Nanobody variants against a putative GntR-family transcriptional regulator

The starting design was a 123-residue nanobody (VHH) that sat against a mostly helical patch of a putative GntR-family transcriptional regulator from Actinomycetes, using all three CDRs and part of its framework. Every structure and outcome here was computed with a structural model, so the effects are plausible but have not been measured.

Target sequence: MAIPAERPQLSEEVAATLRGRIMSGDLRPGARIRLEEVAAQLGVSITPVREALLTLRGEDMVELEPRKGYVVSPLSKQDVIDLFQLQGNIAGELAARVAERITGPQLTEITLADRALARAARARRTGDIERLEFEFHRSINLVAQARKLSWFLHVATRYTPARFYAADPAWRDGMRDDHEALLAAFGAHDAATARAVMTRHFTDGAELLVKHLDELGIWA

Starting binder: EVQLLESGGGEVQPGGSLRLSCAASGFTLSIFPMSWYRQAPGKQREWVSTIFPSGITHYAESVKGRFTISRDNAKNTLYLQMSSLRAEDTAVYYCARPSLTGDSGLGPNADVWGQGTLVTVKP

Predicted structure:
């Protein structure tokens, strides 16, 4: 069975937009999200907006309050730390499985994807960096053949502002070092090193995001 | 400082074409939905088109098939290519970043508006 291609729909675009405004602090915890206002402002019908809010509710980004409608959910520092630990645990396990089973042709494909990402990083094209980073991890996770774990990892990574890490020079440098170590571990079939590198690749991001959200005052 | 600056308006004959530009500064326009609105003399501001970060576009029925919204991420610039222009397209055109905050209760709302650029289609 072929892996389904992700095709953006209008509701997914609305969800991503609202998620971005929540993570930027523009829609603060407790703020009401009014379907008709969102629809009018984007020039879309109510249906994709309602669908987007159901998605966000499933992610706990918003809550449905009986008399208020949809409101932005609380988010704490500990929530962010927990989310990144979850990301690291899942991604580390996937990387370990990849190290055990990766073939030469698969490693070549992942290496080519990483070379494209390295070029984007040198050029500081943050949109390309973000997209190519996602694609790099997706290519790795396909080798792991653990669709449910990959899905949960994808859900857990939703609490990040657009281009946040790609725009940070220290993160970019660390990402390059992590990818180098990871590819070496894959080539050596070193599951323990692959797990450790990938786990740190994700968990190290928590401090940077917590500091950023602190500065935005999002948990107040 | 977040700013939007429209250009490219002018006079055109019916059936003609114009391309409007909107230069963004102070933010990366490609990570937000960006919209064009227009306001004809004596009328309320109305939505024309939106482009989403993914590239999905959406259009008001009155302009569908005639107008194309696009962006150039390297130039941080939004565009509206208008063709087959009609007299009823005469308006001041604004680019905007929709606010999505829900308490206005009235018409189009954006957290950033441009100054507008006039498009006149001669009768």
């Amino acid at each position: 069975m072929a892996i389904p291609a992700e095709r953006p729909q209008l509701s997914e675009e609305v969800a991503a937009t609202l998620r971005g405004r929540i993570m930027s602090g523009d829609l603060r915890p407790g703020a009401r999200i009014r379907l008709e206002e969102v629809a009018a402002q984007l020039g879309v019908s109510i249906t994709p907006v309602r669908e987007a809010l159901l998605t966000l509710r499933g992610e706990d980004m918003v809550e449905l309050e009986p008399r208020k409608g949809y409101v932005v959910s609380p988010l704490s520092k500990q929530d962010v730390i927990d989310l990144f630990q979850l990301q690291g645990n899942i991604a580390g396990e996937l990387a370990a499985r990849v190290a055990e089973r990766i073939t030469g042709p698969q490693l070549t494909e992942i290496t080519l994807a990483d070379r494209a990402l390295a070029r984007a990083a040198r050029a500081r094209r943050t949109g390309d960096i973000e997209r190519l980073e996602f694609e790099f991890h997706r290519s790795i996770n396909l080798v792991a053949q653990a669709r449910k774990l990959s899905w949960f990892l994808h859900v857990a990574t939703r609490y990040t502002p657009a281009r946040f890490y790609a725009a940070d020079p220290a993160w970019r440098d660390g990402m390059r070092d992590d990818h180098e170590a990871l590819l070496a571990a894959f080539g050596a079939h070193d599951a323990a090193t692959a797990r450790a590198v990938m786990t740190r690749h994700f968990t190290d991001g928590a401090e940077l995001l917590v500091k950023h959200l602190d500065e935005l005052g999002i948990w107040a | 400082e977040v700013q939007l600056l429209e250009s490219g308006g002018g006079e055109v004959q019916p059936g003609g074409s114009l391309r409007l530009s909107c230069a963004a500064s102070g933010f990366t326009l490609s990570i937000f939905p960006m919209s064009w609105y227009r306001q004809a003399p004596g009328k309320q501001r109305e939505w024309v088109s939106t482009i989403f970060p993914s590239g999905i576009t959406h259009y008001a029925e009155s302009v569908k098939g005639r107008f194309t919204i696009s962006r150039d991420n390297a130039k941080n610039t939004l565009y509206l290519q208008m063709s087959s222009l009609r007299a009823e397209d005469t308006a001041v055109y604004y680019c905007a970043r929709p606010s999505l905050t829900g308490d206005s209760g009235l018409g189009p709302n954006a957290d950033v508006w441009g100054q507008g650029t006039l498009v006149t289609v001669k009768p």

Numbering is sequential along each chain and follows no antibody scheme. Target residues are always labelled as such, and all others belong to the binder.

In CDR1, P33 lay against target T17 and L42, and F32 against target R21. In CDR2, F52 covered target L10, E13 and L42, while S54 hydrogen-bonded to target E13. Y37, T50 and H58 bonded to the backbone of target Q41, L42 and G43, respectively. CDR3 laid L100 across target T17, L18 and L42 and paired D111 with target R21 in a salt bridge.

The first candidate carried P33->S, F52->G and L100->F, and was predicted to fall far short of the parent sequence in binding. All three original side chains had touched target L42. Glycine removed a ring, serine added polarity and phenylalanine needed more room, so any of them could have disturbed that packing. The model could not place this variant reliably, leaving its contacts unknown.

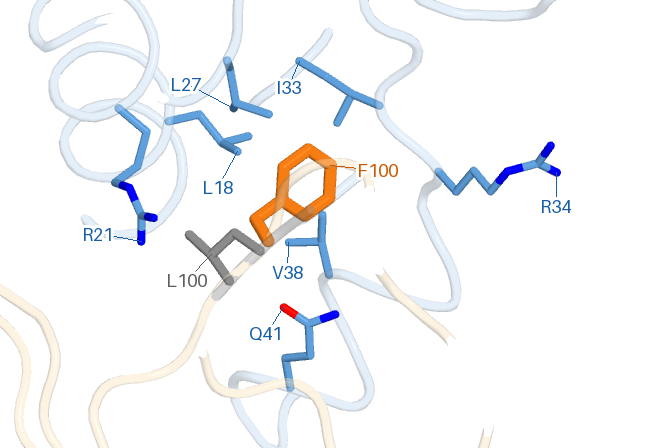
L100->F is overlaid on the parent's pose, with the old side chain gray, the new one orange, and target residues including L18, R21, V38 and Q41 blue. Here and below, any dashes link polar atoms that lie close in one sampled model; some don't hold up in repeat predictions, and the text doesn't count them.

The model estimated that G102->W with G105->T diminished binding. The glycines had made backbone hydrogen bonds to target R34 and E37, respectively. Glycine permits backbone angles that other residues resist, so the loop may have lost a useful shape, though there was no dependable structure to check.

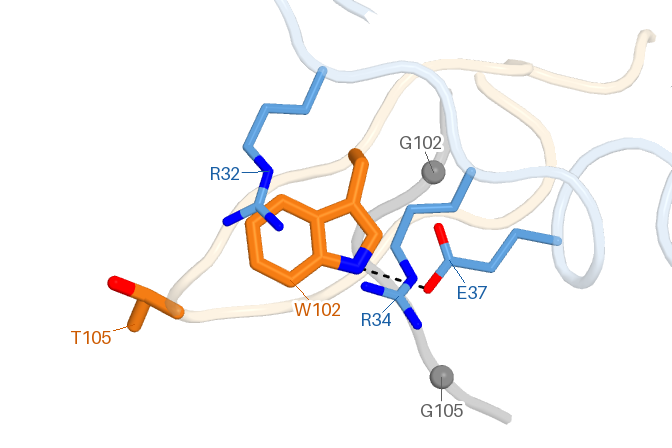
G102->W and G105->T are shown with target R32, R34 and E37.

With P33->Y, F52->Y and G105->A, the binder likely ranked below the parent sequence. One tyrosine put a large ring where compact proline had met target T17 and L42, and the other added a hydroxyl to the ring beside target L10 and L42. The binding geometry was uncertain, and neither effect could be separated from the loss of the glycine.

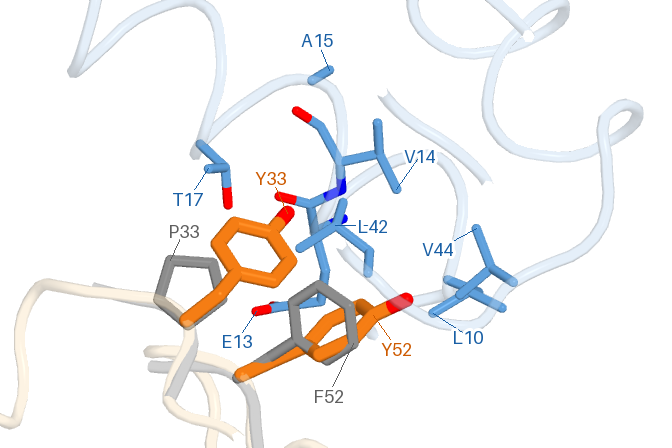
F52->Y and P33->Y are superimposed on the parent's pose near target L10, E13, T17 and L42.

Taken alone, F52->L gave a candidate expected to bind less tightly than the parent sequence. Leucine is also hydrophobic, yet the model found no convincing placement for this variant. The likely lesson is that target L10, E13 and L42 suited the broad, flat, nonpolar face of phenylalanine.

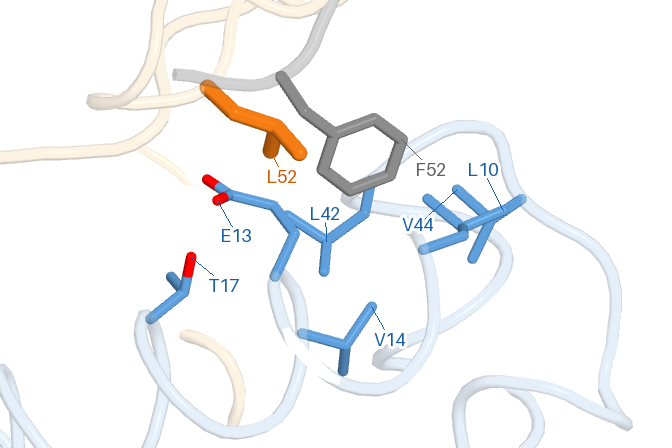
F52->L appears among target L10, E13, V14 and L42.

Next came F52->I with G105->A, for which predicted affinity was sharply lowered relative to the parent sequence. No trustworthy complex emerged. Isoleucine branches close to the backbone and probably could not cover the target leucines as the ring had, although alanine may also have upset the backbone bond to target E37.

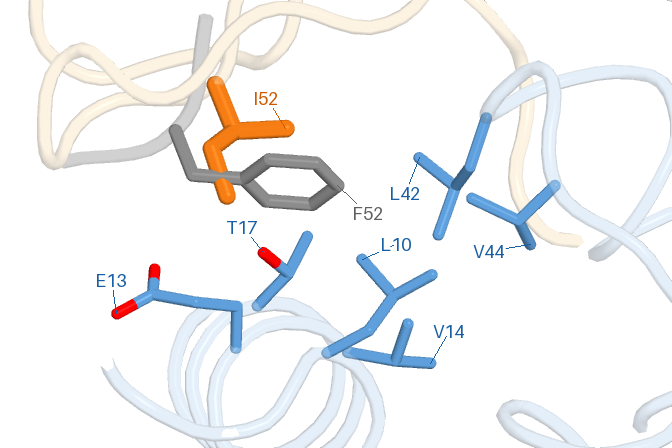
F52->I is drawn beside target L10, E13, L42 and V44.

With I56->F, modelled binding came out stronger than for the parent sequence. Isoleucine had touched target P8 and E13, whereas phenylalanine lay across target Q9, L10 and E13, plausibly extending the aromatic cover that F52 gave this patch. H58 shifted its packing from target V44 to target L10, Y37 gained a bond to the backbone of target A40, and L100 reached target V38. This candidate became the parent sequence.

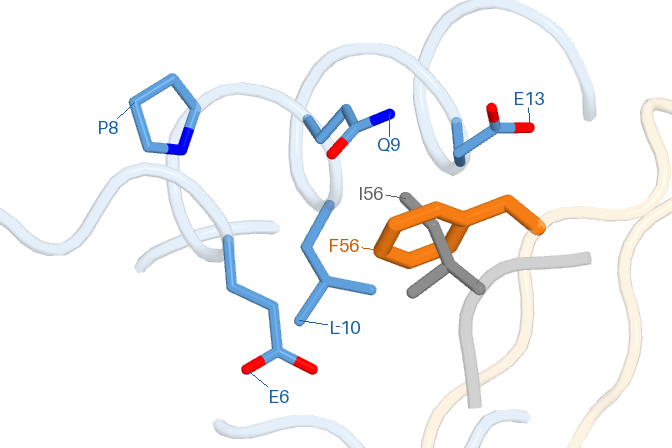
I56->F is shown alongside target P8, Q9, L10 and E13.

The candidate carrying H58->N, S99->G and G102->S underperformed the parent sequence in predicted binding. N58 bonded to the backbone of target G43 but gave up histidine's packing against target L10. G99 kept the backbone bond to target R21 and lost the bonds to target Q41, while S102 bonded to target E37 in place of target R34. F56 also lost target Q9, and L100 lost target V38. The new polar contacts apparently did not repay these losses.

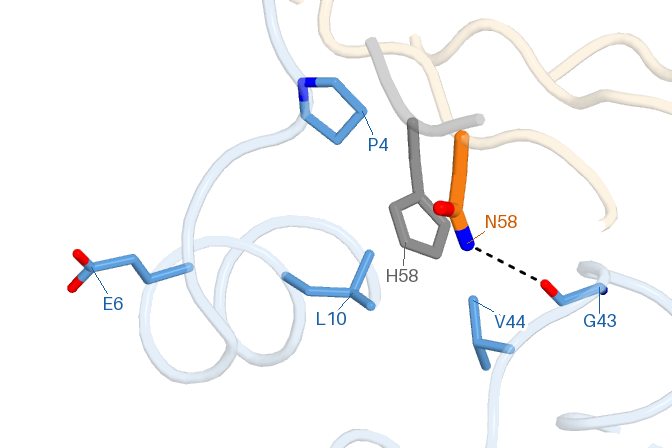
H58->N is pictured with target L10, G43 and V44.

By the model's estimate, F32->Y left binding about unchanged. In this parent, F32 only grazed target R21 and D26. Tyrosine settled against target R21, as aromatic rings often do with arginine, but Y37 lost its bond to target A40. The two effects may have cancelled, and F32 stayed.

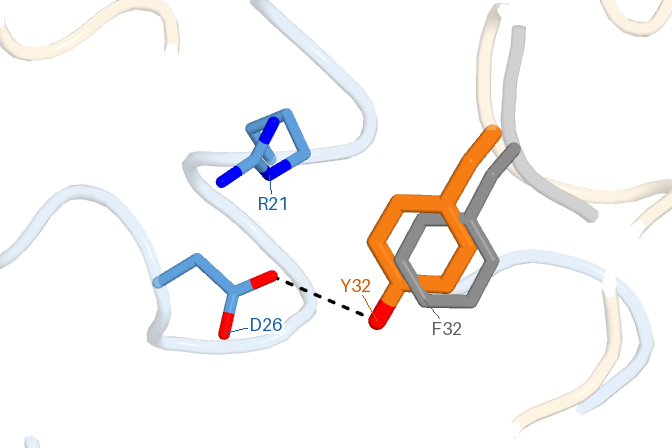
F32->Y is shown next to target R21 and D26.

With P33->R and F56->P, the candidate likely ranked far below the parent sequence. Arginine brought a long, charged chain to the site against target T17 and L42, while proline removed the ring covering target Q9, L10 and E13 and constrained the CDR2 backbone. Either could explain why the model failed to settle on a bound arrangement.

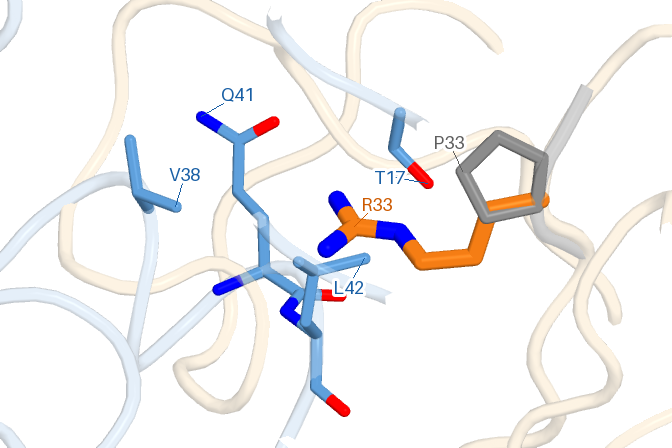
P33->R is laid onto the parent's pose beside target T17, V38, Q41 and L42.

Taken together, F56->S and P98->E gave a variant expected to bind much less tightly than the parent sequence. Serine was presumably too small to replace the ring, and glutamate put a charge where proline had rested against target Q41 and L42. Lost packing is a reasonable inference, though the new contacts could not be established.

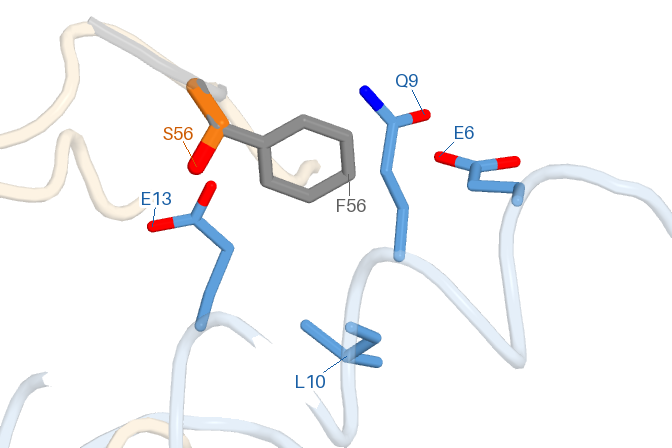
F56->S is overlaid on the parent's pose with target E6, Q9, L10 and E13.

Then came F32->P with T50->Y, which greatly lowered computed affinity relative to the parent sequence. T50 had bonded to the backbone of target L42, and tyrosine carries its hydroxyl much farther out, so crowding was possible. F32 had made little contact, but proline directly before P33 could have distorted CDR1. No reliable pose was available to distinguish these explanations.

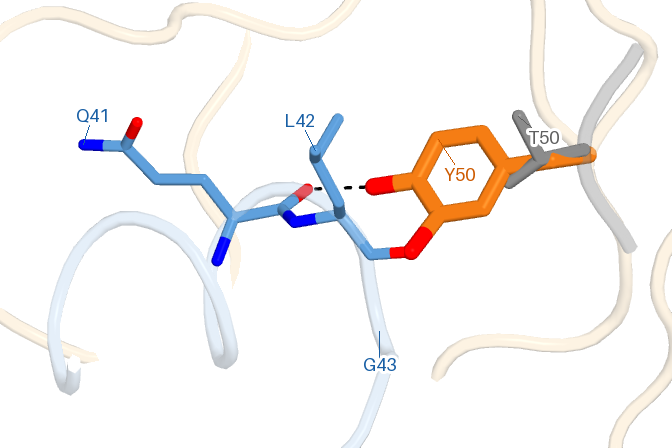
T50->Y appears with target Q41, L42 and G43.

With F32->W and L106->G, predicted binding came out stronger than for the parent sequence. The larger tryptophan ring rested against target R21 and D26, which phenylalanine had only brushed. N109 gained packing against target D26, while P98 lost target L42 and S99 lost its backbone bond to target Q41. Position 106 had no lasting target contact before or after, but glycine could have relaxed the loop, so tryptophan cannot take sole credit. Both substitutions were carried forward.

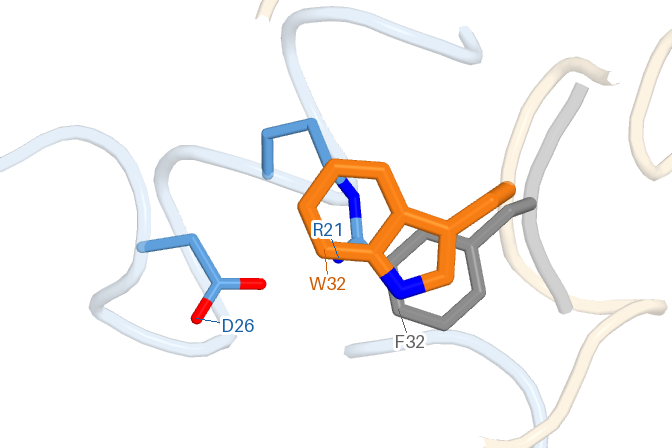
F32->W is drawn with target R21 and D26.

A candidate bearing P33->H, N109->R and D111->L was predicted to underperform the parent sequence by a wide margin. In the parent, N109 had bonded to the backbone of target D26, and D111 to target Q41. Leucine's side chain cannot hydrogen-bond, arginine is much longer than asparagine, and histidine may have crowded target T17 and L42. The variant's position on the target remained unresolved.

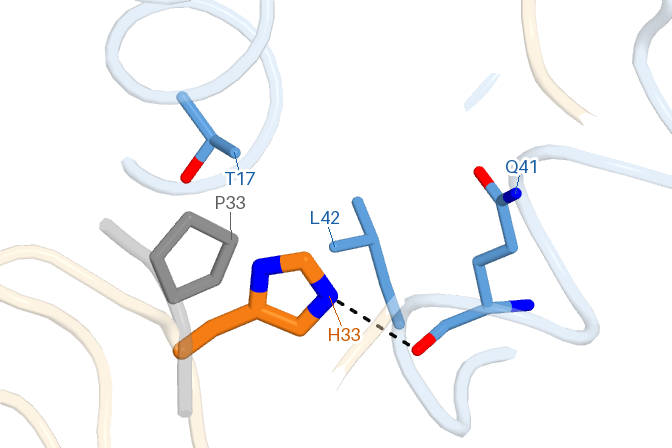
P33->H is shown near target T17, Q41 and L42.

The model estimated that S35->T, G102->F and D111->R together boosted binding. G102 had only skimmed target E37 and Q41, but F102 nestled among target T17, L18, R21, V38, Q41 and L42. L100 gave up target L42 and its backbone bond to target Q41, and now met target D26, suggesting that CDR3 had rearranged to seat the ring in this partly hydrophobic hollow.

S99 and D103 gained backbone bonds to target Q41, while Y37 lost its bond there. R111 packed against target Q41 where aspartate had hydrogen-bonded, and position 35 stayed marginal. F102 offered the most visible explanation, but it was never tested alone, and the earlier candidate with tryptophan there cautions against assuming that any large ring would do. All three substitutions were kept.

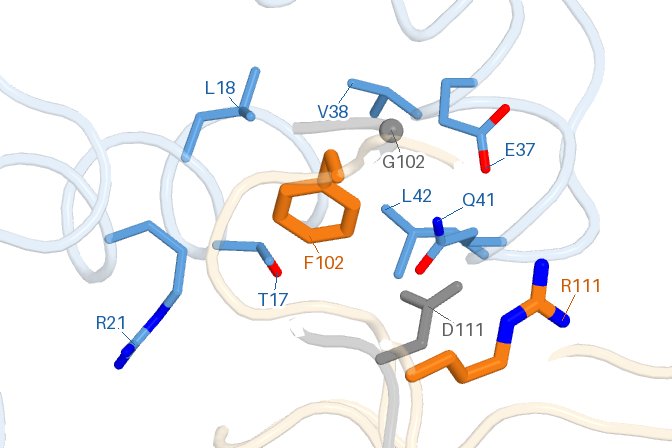
G102->F and D111->R are shown with target T17, L18, R21, V38, Q41 and L42.

That candidate was the best overall, with a confidently modelled interface and predicted binding far better than the start. It carried F32->W, S35->T, I56->F, G102->F, L106->G and D111->R.

Final binder: EVQLLESGGGEVQPGGSLRLSCAASGFTLSIWPMTWYRQAPGKQREWVSTIFPSGFTHYAESVKGRFTISRDNAKNTLYLQMSSLRAEDTAVYYCARPSLTFDSGGGPNARVWGQGTLVTVKP

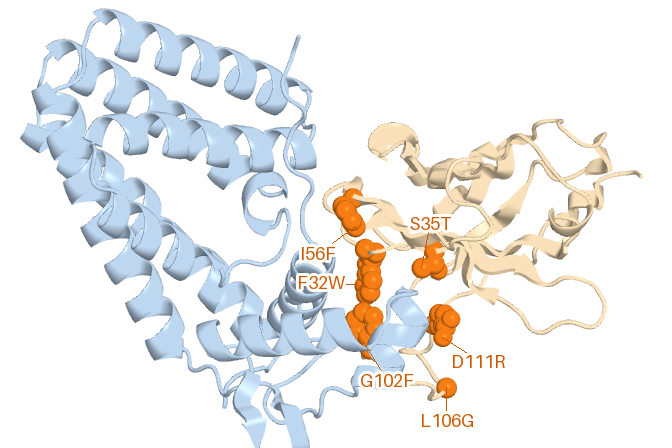
The final complex has the target in pale blue and the binder in pale orange, with side chains that differ from the start as orange spheres.

For this target, the predictions favored aromatic cover over its helical leucines: F52 and F56 on target L10 and E13, and F102 among target L18, V38 and L42. Single substitutions supported the first two, while F102 succeeded only in combination, as did W32 against target R21. Around that core, the best model had hydrogen bonds from Y37, T50 and H58 to the target backbone, from S54 to target E13, and from S99 and the D103 backbone to target Q41.

The predictions also favored keeping compact P33 against target T17 and L42, although every replacement there came with other changes. They argued against aliphatic side chains at 52 and, with less certainty because the substitutions were grouped, against bulk at 50, serine or proline at 56, proline at 32 and a negative charge at 98.